# Tuning an antibody Fv against a RelE/ParE family toxin

The target is a type II toxin-antitoxin system RelE/ParE family toxin from Burkholderiales: MSIKPMEGIWEVLLTETAEQDYIDIIRWTVQNFGEHQAKTYSLTLNLALATLEKSPNIIGAKQREELGARIYTLHVVRNGKKGRHIIVFCASERNTIEVLRLLHDSMDFESHL

The starting binder is an antibody Fv: VH: EVQLVQSGPELKKPGASVKVSCKASGYVFTLHGINWVRQAPGQGLEWMGWIRVFSGITTYADDFKGRFVFSLDTSVSTAYLQISSLKAEDTAVYYCERRSRDSNWGQGTLVTVSS VL: DIQVTQSPSSLSASVGDRVTITCITSTDIKKNLNWYQQKPGKVPKLLISGASELRPGVPSRFSGSGSGTDFTLTISSLQPEDVATYYCLQYYSRPYTFGQGTKVEIK

Predicted structure:
Amino acid sequence: MSIKPMEGIWEVLLTETAEQDYIDIIRWTVQNFGEHQAKTYSLTLNLALATLEKSPNIIGAKQREELGARIYTLHVVRNGKKGRHIIVFCASERNTIEVLRLLHDSMDFESHL
Amino acid sequence: EVQLVQSGPELKKPGASVKVSCKASGYVFTLHGINWVRQAPGQGLEWMGWIRVFSGITTYADDFKGRFVFSLDTSVSTAYLQISSLKAEDTAVYYCERRSRDSNWGQGTLVTVSS
Amino acid sequence: DIQVTQSPSSLSASVGDRVTITCITSTDIKKNLNWYQQKPGKVPKLLISGASELRPGVPSRFSGSGSGTDFTLTISSLQPEDVATYYCLQYYSRPYTFGQGTKVEIK
């Protein structure tokens, strides 16, 4: 499905599972790299999520029909470099984007959806 | 458990200002926007507008552009509604609401404006 | 702005009656409509999202239908605890718009 550019602001909503993914990522980052790095990475994740507010058809978003109708992935990027996480989302409503998961780029997405 | 706890009732005179707080807990505050909804006594619900917590971007319904200002303090996970130049017709219960797939409402803050 | 017209404004029915409440929107909003219940003295509660998705914990006597411009909330068998005011909300585009509400009472 191709989503036409939308006037107005899309509402980005995280599922409970996606929010837990976010928490787990930040907790792991604190444990391994400390609070400063965790704050930096949370900003990176929040900026990636905020990018979806403009349109689900942003640069870097890929339609993943093999995962389901209207399923997309967006690789989290920081300073032009790919991070280790991918936002899995659904654009099932015109002004609403539903974030399903935040997965590590090494994961089998189908088994986690 | 998601909770939105609002500040207590306010009694104000016309021309004063009020700042209603909405303290969030049980979720990552920056991931979800906050809607503000007004309900005048005996009346229906009115969507006032919305603030995207991460970016601070606001949208106000037309009737609420001007004297109504949404703001945030992310360090204490709190959203605010400030109403300036209060008028008697501002007397209402003001709700904050977090909208996700579910809907979580604060308990409401009664603001009464009378001489 | 999208206008939402909710009807009736009030109704009175007996326990066990089938109750229907309608919302009509001024433009096609697809399925971007929620139904809320507000019992006297309480905060609003989301019953149905996306026009027809019943929220967890909501009794199965509640159902929602519709798409486009015409939407219906149905209570298949009215119970005493269903005394409330019901609101629809369109969230297709900002500003979002509530219907005016339908007050449901028991005869």
């Amino acid at each position: 499905m191709s989503i036409k550019p939308m006037e107005g602001i899309w509402e980005v909503l995280l599922t409970e599972t996606a929010e837990q993914d976010y928490i787990d990522i930040i907790r792991w980052t604190v444990q391994n790299f400390g609070e400063h790095q965790a704050k930096t990475y949370s900003l990176t994740l929040n900026l990636a999520l905020a990018t979806l507010e403009k349109s689900p058809n942003i640069i870097g978003a890929k339609q993943r029909e093999e995962l389901g109708a209207r399923i997309y992935t967006l690789h989290v990027v920081r300073n032009g470099k790919k991070g280790r996480h991918i936002i899995v989302f659904c654009a099932s409503e015109r002004n609403t984007i539903e974030v399903l998961r935040l997965l590590h780029d090494s994961m089998d997405f189908e088994s986690h959806l | 458990e998601v909770q939105l706890v609002q500040s207590g009732p306010e009694l104000k005179k016309p021309g004063a200002s009020v700042k209603v707080s909405c303290k969030a807990s049980g979720y990552v505050f920056t991931l979800h926007g906050i809607n503000w909804v007004r309900q005048a006594p005996g009346q229906g619900l009115e969507w006032m507008g919305w603030i995207r917590v991460f970016s601070g971007i606001t949208t106000y319904a037309d009737d609420f552009k001007g004297r109504f200002v949404f703001s945030l303090d992310t360090s204490v996970s709190t959203a605010y509604l400030q109403i300036s130049s209060l008028k008697a017709e501002d007397t209402a219960v003001y709700y904050c609401e977090r909208r996700s797939r579910d809907s979580n409402w604060g308990q409401g803050t009664l603001v009464t404006v009378s001489s | 702005d999208i206008q939402v017209t909710q009807s009736p404004s009030s109704l009175s029915a007996s326990v066990g009656d089938r109750v229907t409440i309608t919302c009509i929107t001024s433009t096609d909003i697809k399925k971007n409509l929620n139904w809320y219940q507000q019992k006297p003295g309480k905060v609003p509660k989301l019953l149905i999202s996306g026009a027809s998705e019943l929220r967890p914990g909501v009794p199965s006597r509640f159902s929602g239908s519709g798409s486009g411009t015409d939407f219906t909330l149905t209570i298949s068998s009215l119970q005493p605890e269903d005394v409330a005011t019901y609101y629809c909300l369109q969230y297709y585009s900002r500003p979002y718009t509530f219907g005016q509400g339908t007050k449901v009472e028991i005869k």

The site spans a helical face (E19, Y22, I23, N46, L49, A50, E53), strand residues E11, V12, L14 and N95, and loop residues I9, W10 and R94. Binder residues are labelled VH or VL, and unlabelled residues are the target's. Numbering runs sequentially along each chain and follows no antibody scheme.

All structures and binding effects here come from computation, not from measurement at the bench. Each variant is compared with the template, the best design up to that point.

## The helical face and the VL loops

Is VH V28Y + VH F54L predicted to favour or disfavour binding? VH V28, in CDR-H1, rests against Y22 and I23 and hydrogen-bonds to E19 through its backbone. VH F54, in CDR-H2, lies on N46, L47 and A50.

Result: It is predicted to disfavour binding, and the Fv has no reliable placement. Tyrosine may be too bulky at VH 28, but the two changes cannot be separated.

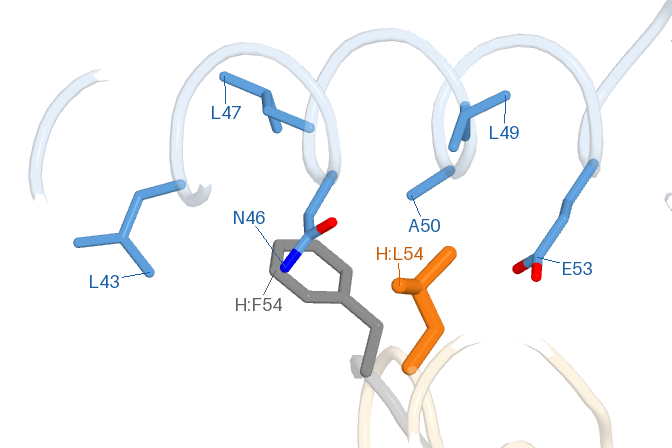
VH F54L beside target N46, L47 and A50, with the old side chain grey, the new one orange and target residues blue. The close-ups each come from a single predicted structure, whose polar contacts are dashed; the discussion ignores those that don't recur across predictions.

Does VL Y92W + VL R94K sacrifice predicted binding strength? In CDR-L3, VL Y92 packs and hydrogen-bonds with target R94, and its backbone bonds to N95. VL R94 hydrogen-bonds to the backbone of I9.

Result: Yes, predicted strength falls, and the binding mode becomes uncertain. The aromatic character and positive charge are both kept, so shape or hydrogen-bond geometry may be what matters.

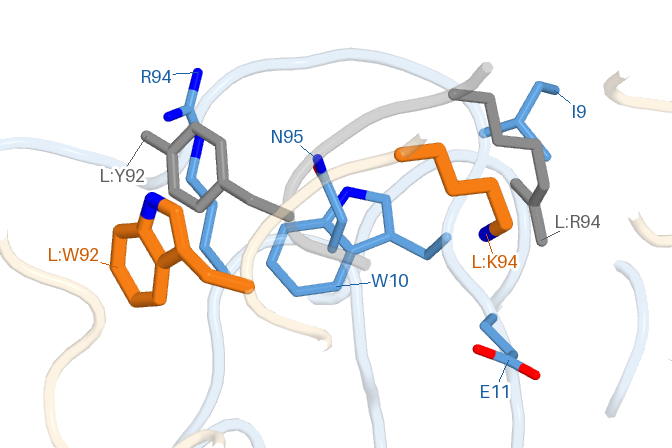
VL Y92W + VL R94K near target I9, R94 and N95.

Is predicted binding preserved, improved or reduced by VH F54L + VL N32Y? VH F54 covers N46, L47 and A50, while VL N32, in CDR-L1, only brushes E93 and target R94.

Result: Reduced, with no dependable model of the complex. A large ring at VL 32 might crowd the target, although that change is not tested alone.

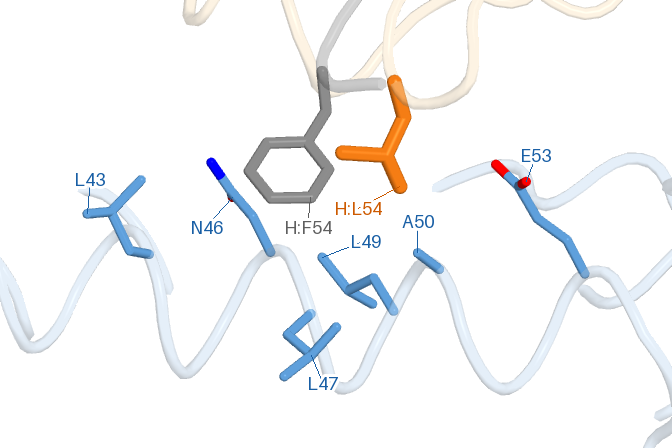
VH F54L near target N46, L47, L49 and A50.

Does VH F54L + VL R94I favour or disfavour modelled binding? This replaces the ring on N46, L47 and A50 and the arginine that bonds to the I9 backbone.

Result: It strongly favours modelled binding, and this variant becomes the template. The Fv shifts, with VH L54 settling on N46 and L49 and VL I94 making no lasting contact. VH W50 now packs against E11, and VL N32 against target R94. VH R52 loses its salt bridge to E53, and VH R101 its packing on T15 and E98.

Smaller side chains may let the Fv seat more comfortably. Since VH F54L also appears in two losing variants, its partner seems to matter, and neither change earns the credit alone.

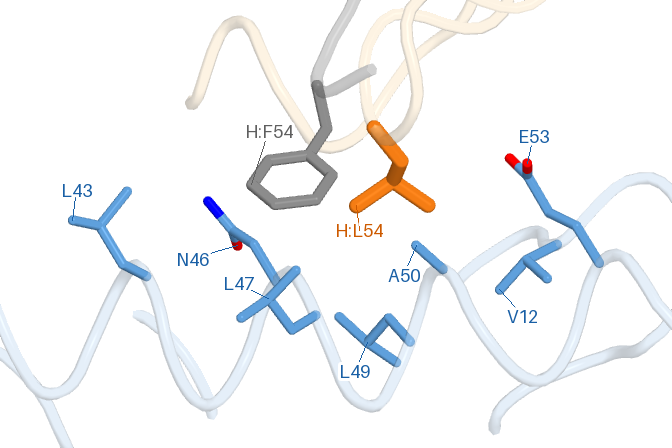
VH F54L among target V12, N46, L49 and A50.

## The VH loops along the helices

Does VH T30N cost predicted binding strength? In the template, this CDR-H1 threonine grazes Y22 and N46.

Result: Yes, the predicted loss is large. VH N30 grazes only N46, and the Fv moves, bringing VH W50 onto I9 and VH L54 onto A50. These contacts do not explain the drop, though threonine's branched side chain may help shape the loop.

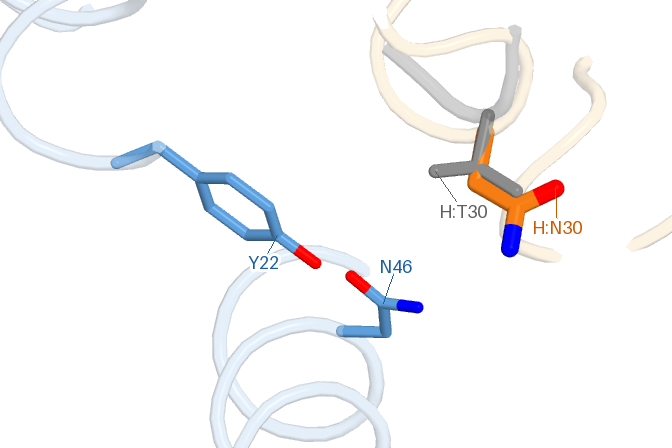
VH T30N beside target Y22 and N46.

Is modelled binding preserved, improved or reduced following VH V28I + VH R99L? VH V28 sits on Y22 and I23, and VH R99, in CDR-H3, forms a salt bridge with E11.

Result: Sharply reduced, and the model finds no convincing arrangement. Leucine cannot pair with the charge of E11, a plausible cause, but the larger residue at VH 28 may contribute.

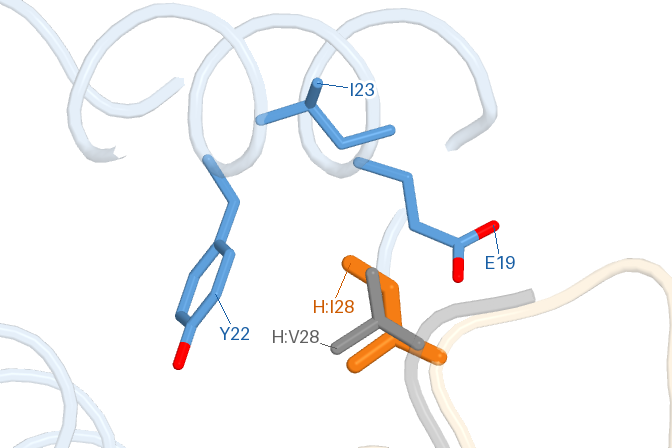
VH V28I beside target E19, Y22 and I23.

Is VH T30Y + VL Y91S expected to favour or disfavour binding? VH T30 lightly touches Y22 and N46. VL Y91 packs against target R94 and bonds to it through the backbone.

Result: It is expected to disfavour binding heavily. VH Y30 gains packing on N46, but VL S91 hardly reaches target R94, and the salt bridge from VH R101 to E98 disappears. The added packing apparently cannot offset what is lost.

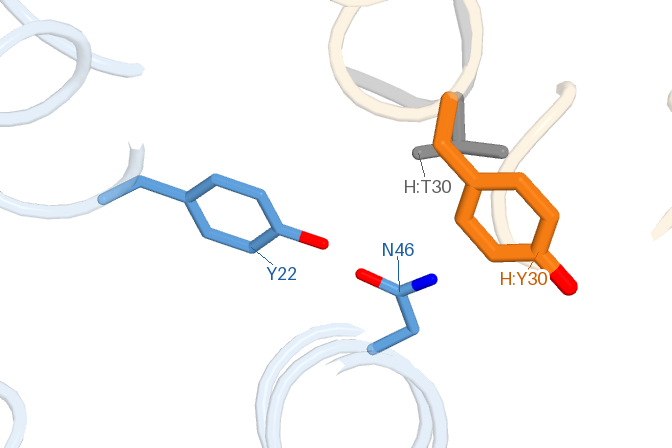
VH T30Y next to target Y22 and N46.

Does VH H32F sacrifice computed binding strength? This CDR-H1 histidine hydrogen-bonds to E19.

Result: Yes, computed strength drops steeply, and the Fv's position is left in doubt. Phenylalanine keeps a ring but has no side-chain hydrogen-bond donor, which probably leaves the E19 carboxylate short of a partner.

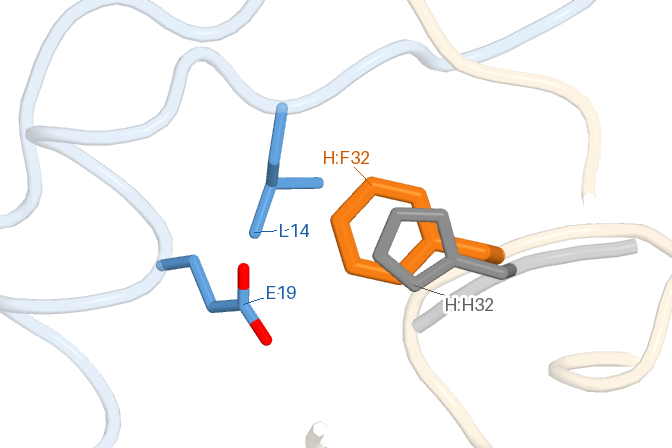
VH H32F near target L14 and E19.

Is predicted binding preserved, improved or reduced after VH L54D? The leucine lies against N46 and L49.

Result: Greatly reduced, with no trustworthy pose. Aspartate likely pays twice, giving up hydrophobic packing and placing a negative charge near E53.

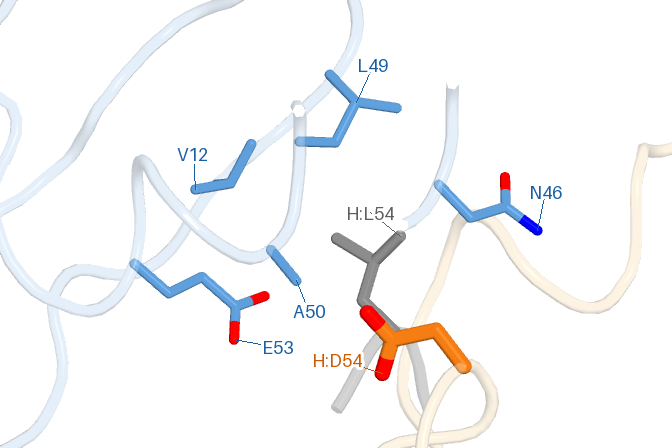
VH L54D among target N46, L49, A50 and E53.

## E11, target R94 and the Y22 patch

Does VH R99Y + VL Y91I favour or disfavour predicted binding? VH R99 is salt-bridged to E11, and VL Y91 meets target R94 with both packing and a backbone hydrogen bond.

Result: It disfavours predicted binding. In a shifted pose, VH Y99 packs against E11 and hydrogen-bonds to it, while VL I91 loses its hold on the target. A neutral bond may be a weaker substitute for the charge pair, or the missing VL ring may be responsible.

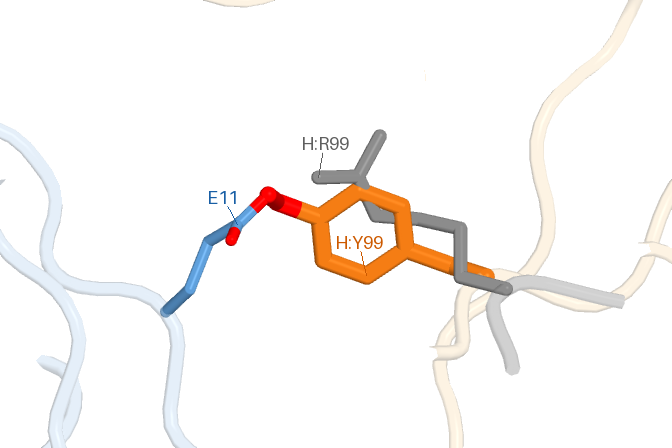
VH R99Y beside target E11.

Is VH W50Y + VL Y92D predicted to sacrifice binding strength? VH W50, in CDR-H2, leans on E11, and VL Y92 on target R94.

Result: Yes, a great deal of predicted strength is lost. The Fv moves and VH R99 gains packing on E11, but neither new residue keeps a stable contact. Aspartate forms no salt bridge with target R94, suggesting that an opposite charge is not enough to replace a broad ring here.

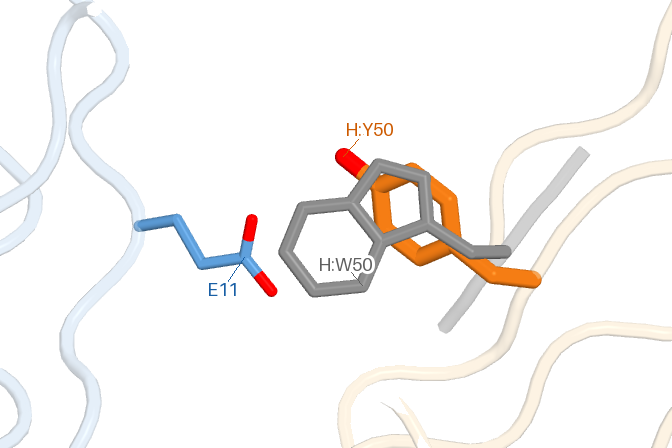
VH W50Y beside target E11.

Is computed binding preserved, improved or reduced with VH V28L? The valine nestles against Y22 and I23.

Result: Markedly reduced. VH L28 keeps both neighbours and adds packing and a backbone hydrogen bond with E19. The pose changes: VH W50 and VL I94 reach I9 and VH R52 regains its E53 salt bridge, while VH L31 stops packing against E19.

The longer side chain may push the Fv out of a better fit, so new contacts need not mean a better design. Valine's compact size would also be consistent with the losses for the tyrosine and isoleucine variants.

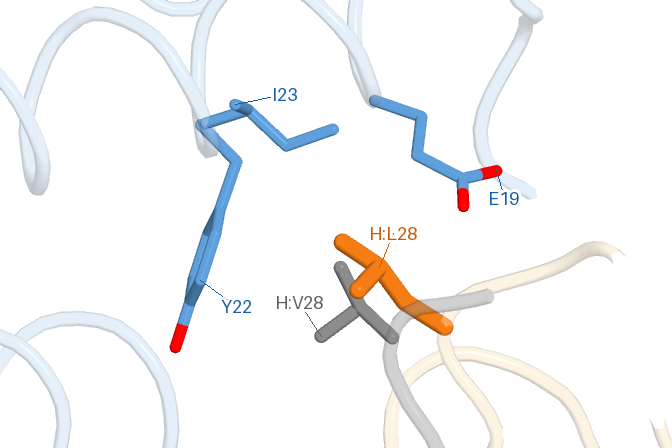
VH V28L against target E19, Y22 and I23.

Is VH R101G + VL Y92F modelled to favour or disfavour binding? VH R101, in CDR-H3, forms a salt bridge with E98, and VL Y92 packs against target R94.

Result: It strongly disfavours modelled binding. VL F92 keeps the packing, but VH G101 has no steady contact. This loss comes despite new bonds from VH R52 to E53 and the V12 backbone, and from VL Y96 to E11. The missing E98 bridge, a floppier loop or the absent tyrosine hydroxyl could each contribute.

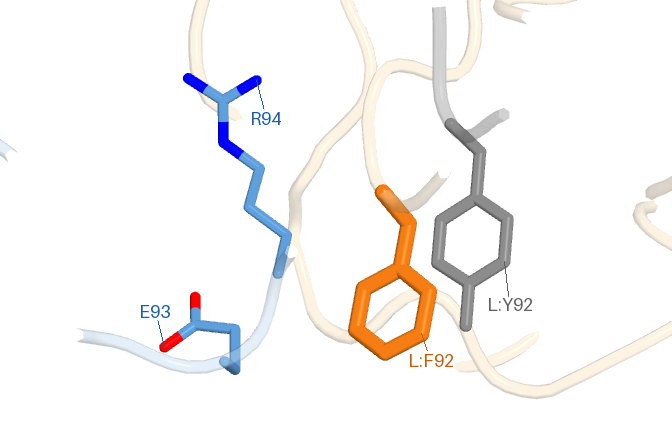
VL Y92F near target E93 and R94.

## CDR-L3, CDR-H2 and their surroundings

Does VL I94Q give up predicted binding strength? The isoleucine makes no persistent contact with the target.

Result: No, predicted strength improves, and VL Q94 joins the template. Glutamine makes no persistent contact either, so the contacts offer no explanation. A neutral polar side chain may simply suit this spot better than a hydrophobic one.

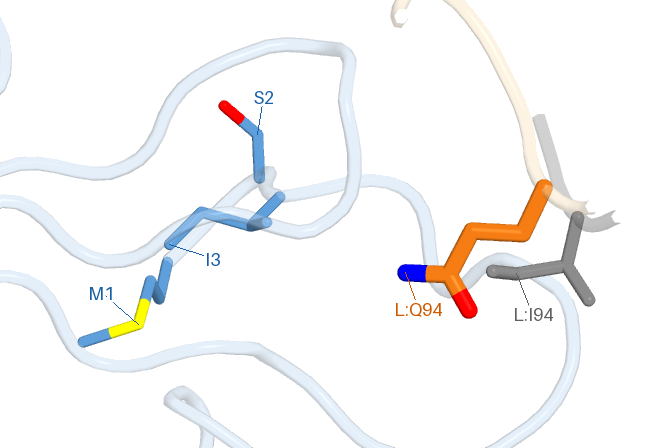
VL I94Q with target M1, S2 and I3.

Is expected binding preserved, improved or reduced by VH Y27K + VL Y92L? VH Y27, in CDR-H1, just skims E19, while VL Y92 lies against target R94.

Result: Severely reduced, and the complex cannot be modelled with confidence. Both changes remove aromatic rings, which may weaken CDR-H1's internal support as well as the contact with target R94.

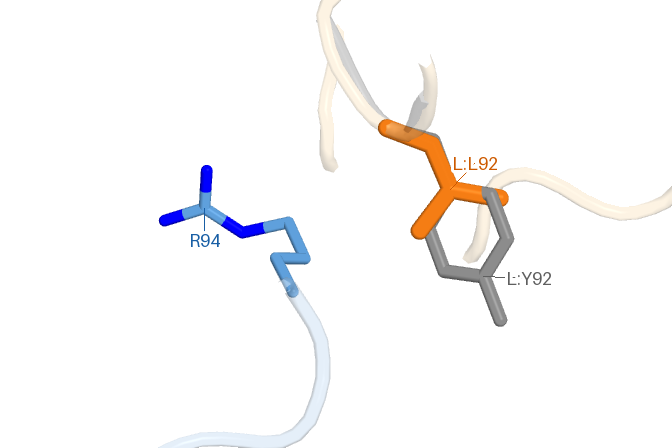
VL Y92L near target R94, with the variant laid onto the template's pose.

Does VH L54E + VL Y92S favour or disfavour computed binding? VH L54 now packs against N46, L49 and E53, and VL Y92 against target R94.

Result: It heavily disfavours computed binding, leaving no clear docking position. Like aspartate, glutamate at VH 54 probably repels E53, while serine offers target R94 little surface.

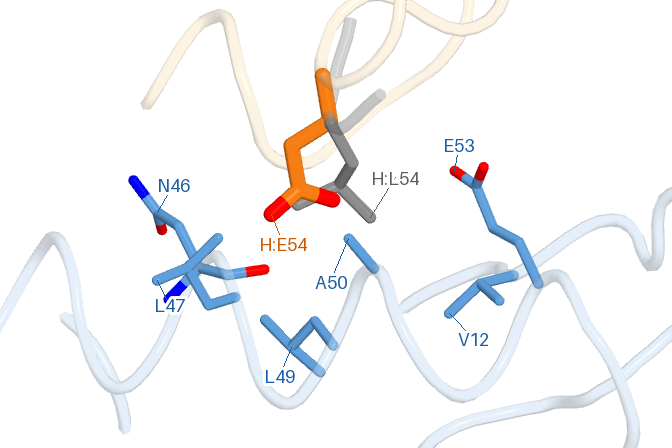
VH L54E among target N46, L49 and E53.

Does VH R52N + VH L54R sacrifice modelled binding strength? VH R52 packs against I9 and E53 and bonds to the I9 backbone. VH L54 covers N46, L49 and E53.

Result: Yes, the modelled cost is large. VH R54 keeps the packing on N46 and L49, salt-bridges to E53 and bonds to the V12 backbone. VH N52 bonds to E53 but loses I9. The hydrogen bonds from VH S55 to E53 and from VL N32 to target R94 also vanish. Moving the arginine seems a poor trade, perhaps because it gives up the grip on I9 and puts charge on a partly hydrophobic patch.

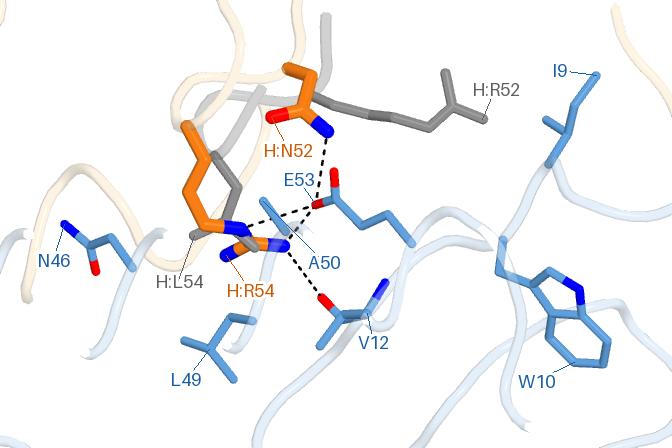
VH R52N + VH L54R near target I9, V12, N46, L49 and E53.

Is predicted binding preserved, improved or reduced following VH V53T + VL P95L? Neither VH V53, in CDR-H2, nor VL P95, in CDR-L3, is in steady contact with the target.

Result: Improved, and both changes enter the template. The new residues make no steady contact themselves, but their neighbours gain. VH L54 reaches V12, the VL Y92 backbone bonds to target R94, and VL Q94 bonds to the I9 backbone. Target R94 loses its hydrogen bond with VL N32 and its packing with VL Y91. The changes probably adjust loop shape, though their separate shares are unknown.

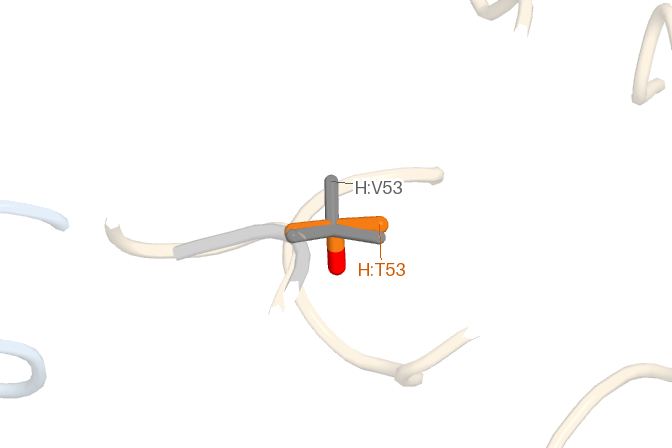
VH V53T, with no target residue close enough to be drawn.

## What this target wants from a binder

The best design carries VH V53T + VH F54L + VL R94Q + VL P95L: VH: EVQLVQSGPELKKPGASVKVSCKASGYVFTLHGINWVRQAPGQGLEWMGWIRTLSGITTYADDFKGRFVFSLDTSVSTAYLQISSLKAEDTAVYYCERRSRDSNWGQGTLVTVSS VL: DIQVTQSPSSLSASVGDRVTITCITSTDIKKNLNWYQQKPGKVPKLLISGASELRPGVPSRFSGSGSGTDFTLTISSLQPEDVATYYCLQYYSQLYTFGQGTKVEIK

Its interface is modelled with confidence, and its predicted binding is far better than that of the starting Fv.

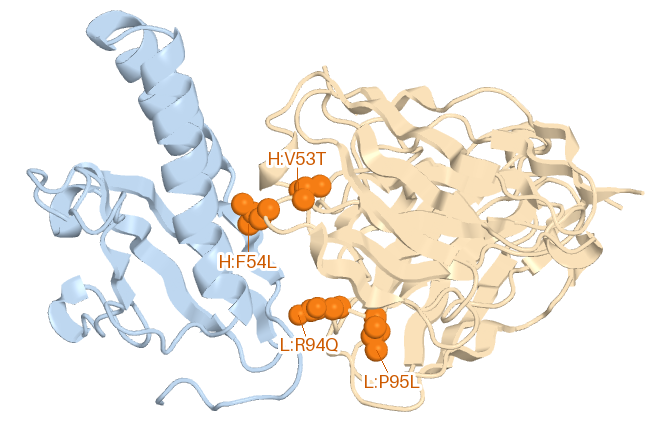
The whole final complex, with the target pale blue, the binder pale orange and side chains that differ from the start as orange spheres.

On the helices, the predictions favour a compact valine at VH 28 against Y22 and I23, threonine at VH 30 for N46, and a hydrogen-bond donor, histidine, at VH 32 for E19. VH L31, never varied, packs against L14, E19 and Y22. At VH 54 they favour a medium-sized hydrophobic residue, leucine, which spans V12, N46, L49, A50 and E53, with VH S55 bonding to E53 alongside.

Across the strands and loops, the favoured design keeps VH R99 for its E11 salt bridge, VH W50 for packing on E11, and VH R52 for the I9 and W10 backbone, with VH I57 resting on I9. It holds target R94 with the ring and backbone of VL Y92, and uses neutral, polar VL Q94 to bond to I9 and N95. The evidence for keeping VH W50, VH R52, VH R99 and VL Y92 comes from paired changes, so it is less direct.

The predictions argue against enlarging VH 28, putting charge at VH 54, removing the donor at VH 32 or stripping the rings from VL 91 and VL 92. They also give little reason to chase extra contacts for their own sake, since how the loops sit as a whole appears to matter more.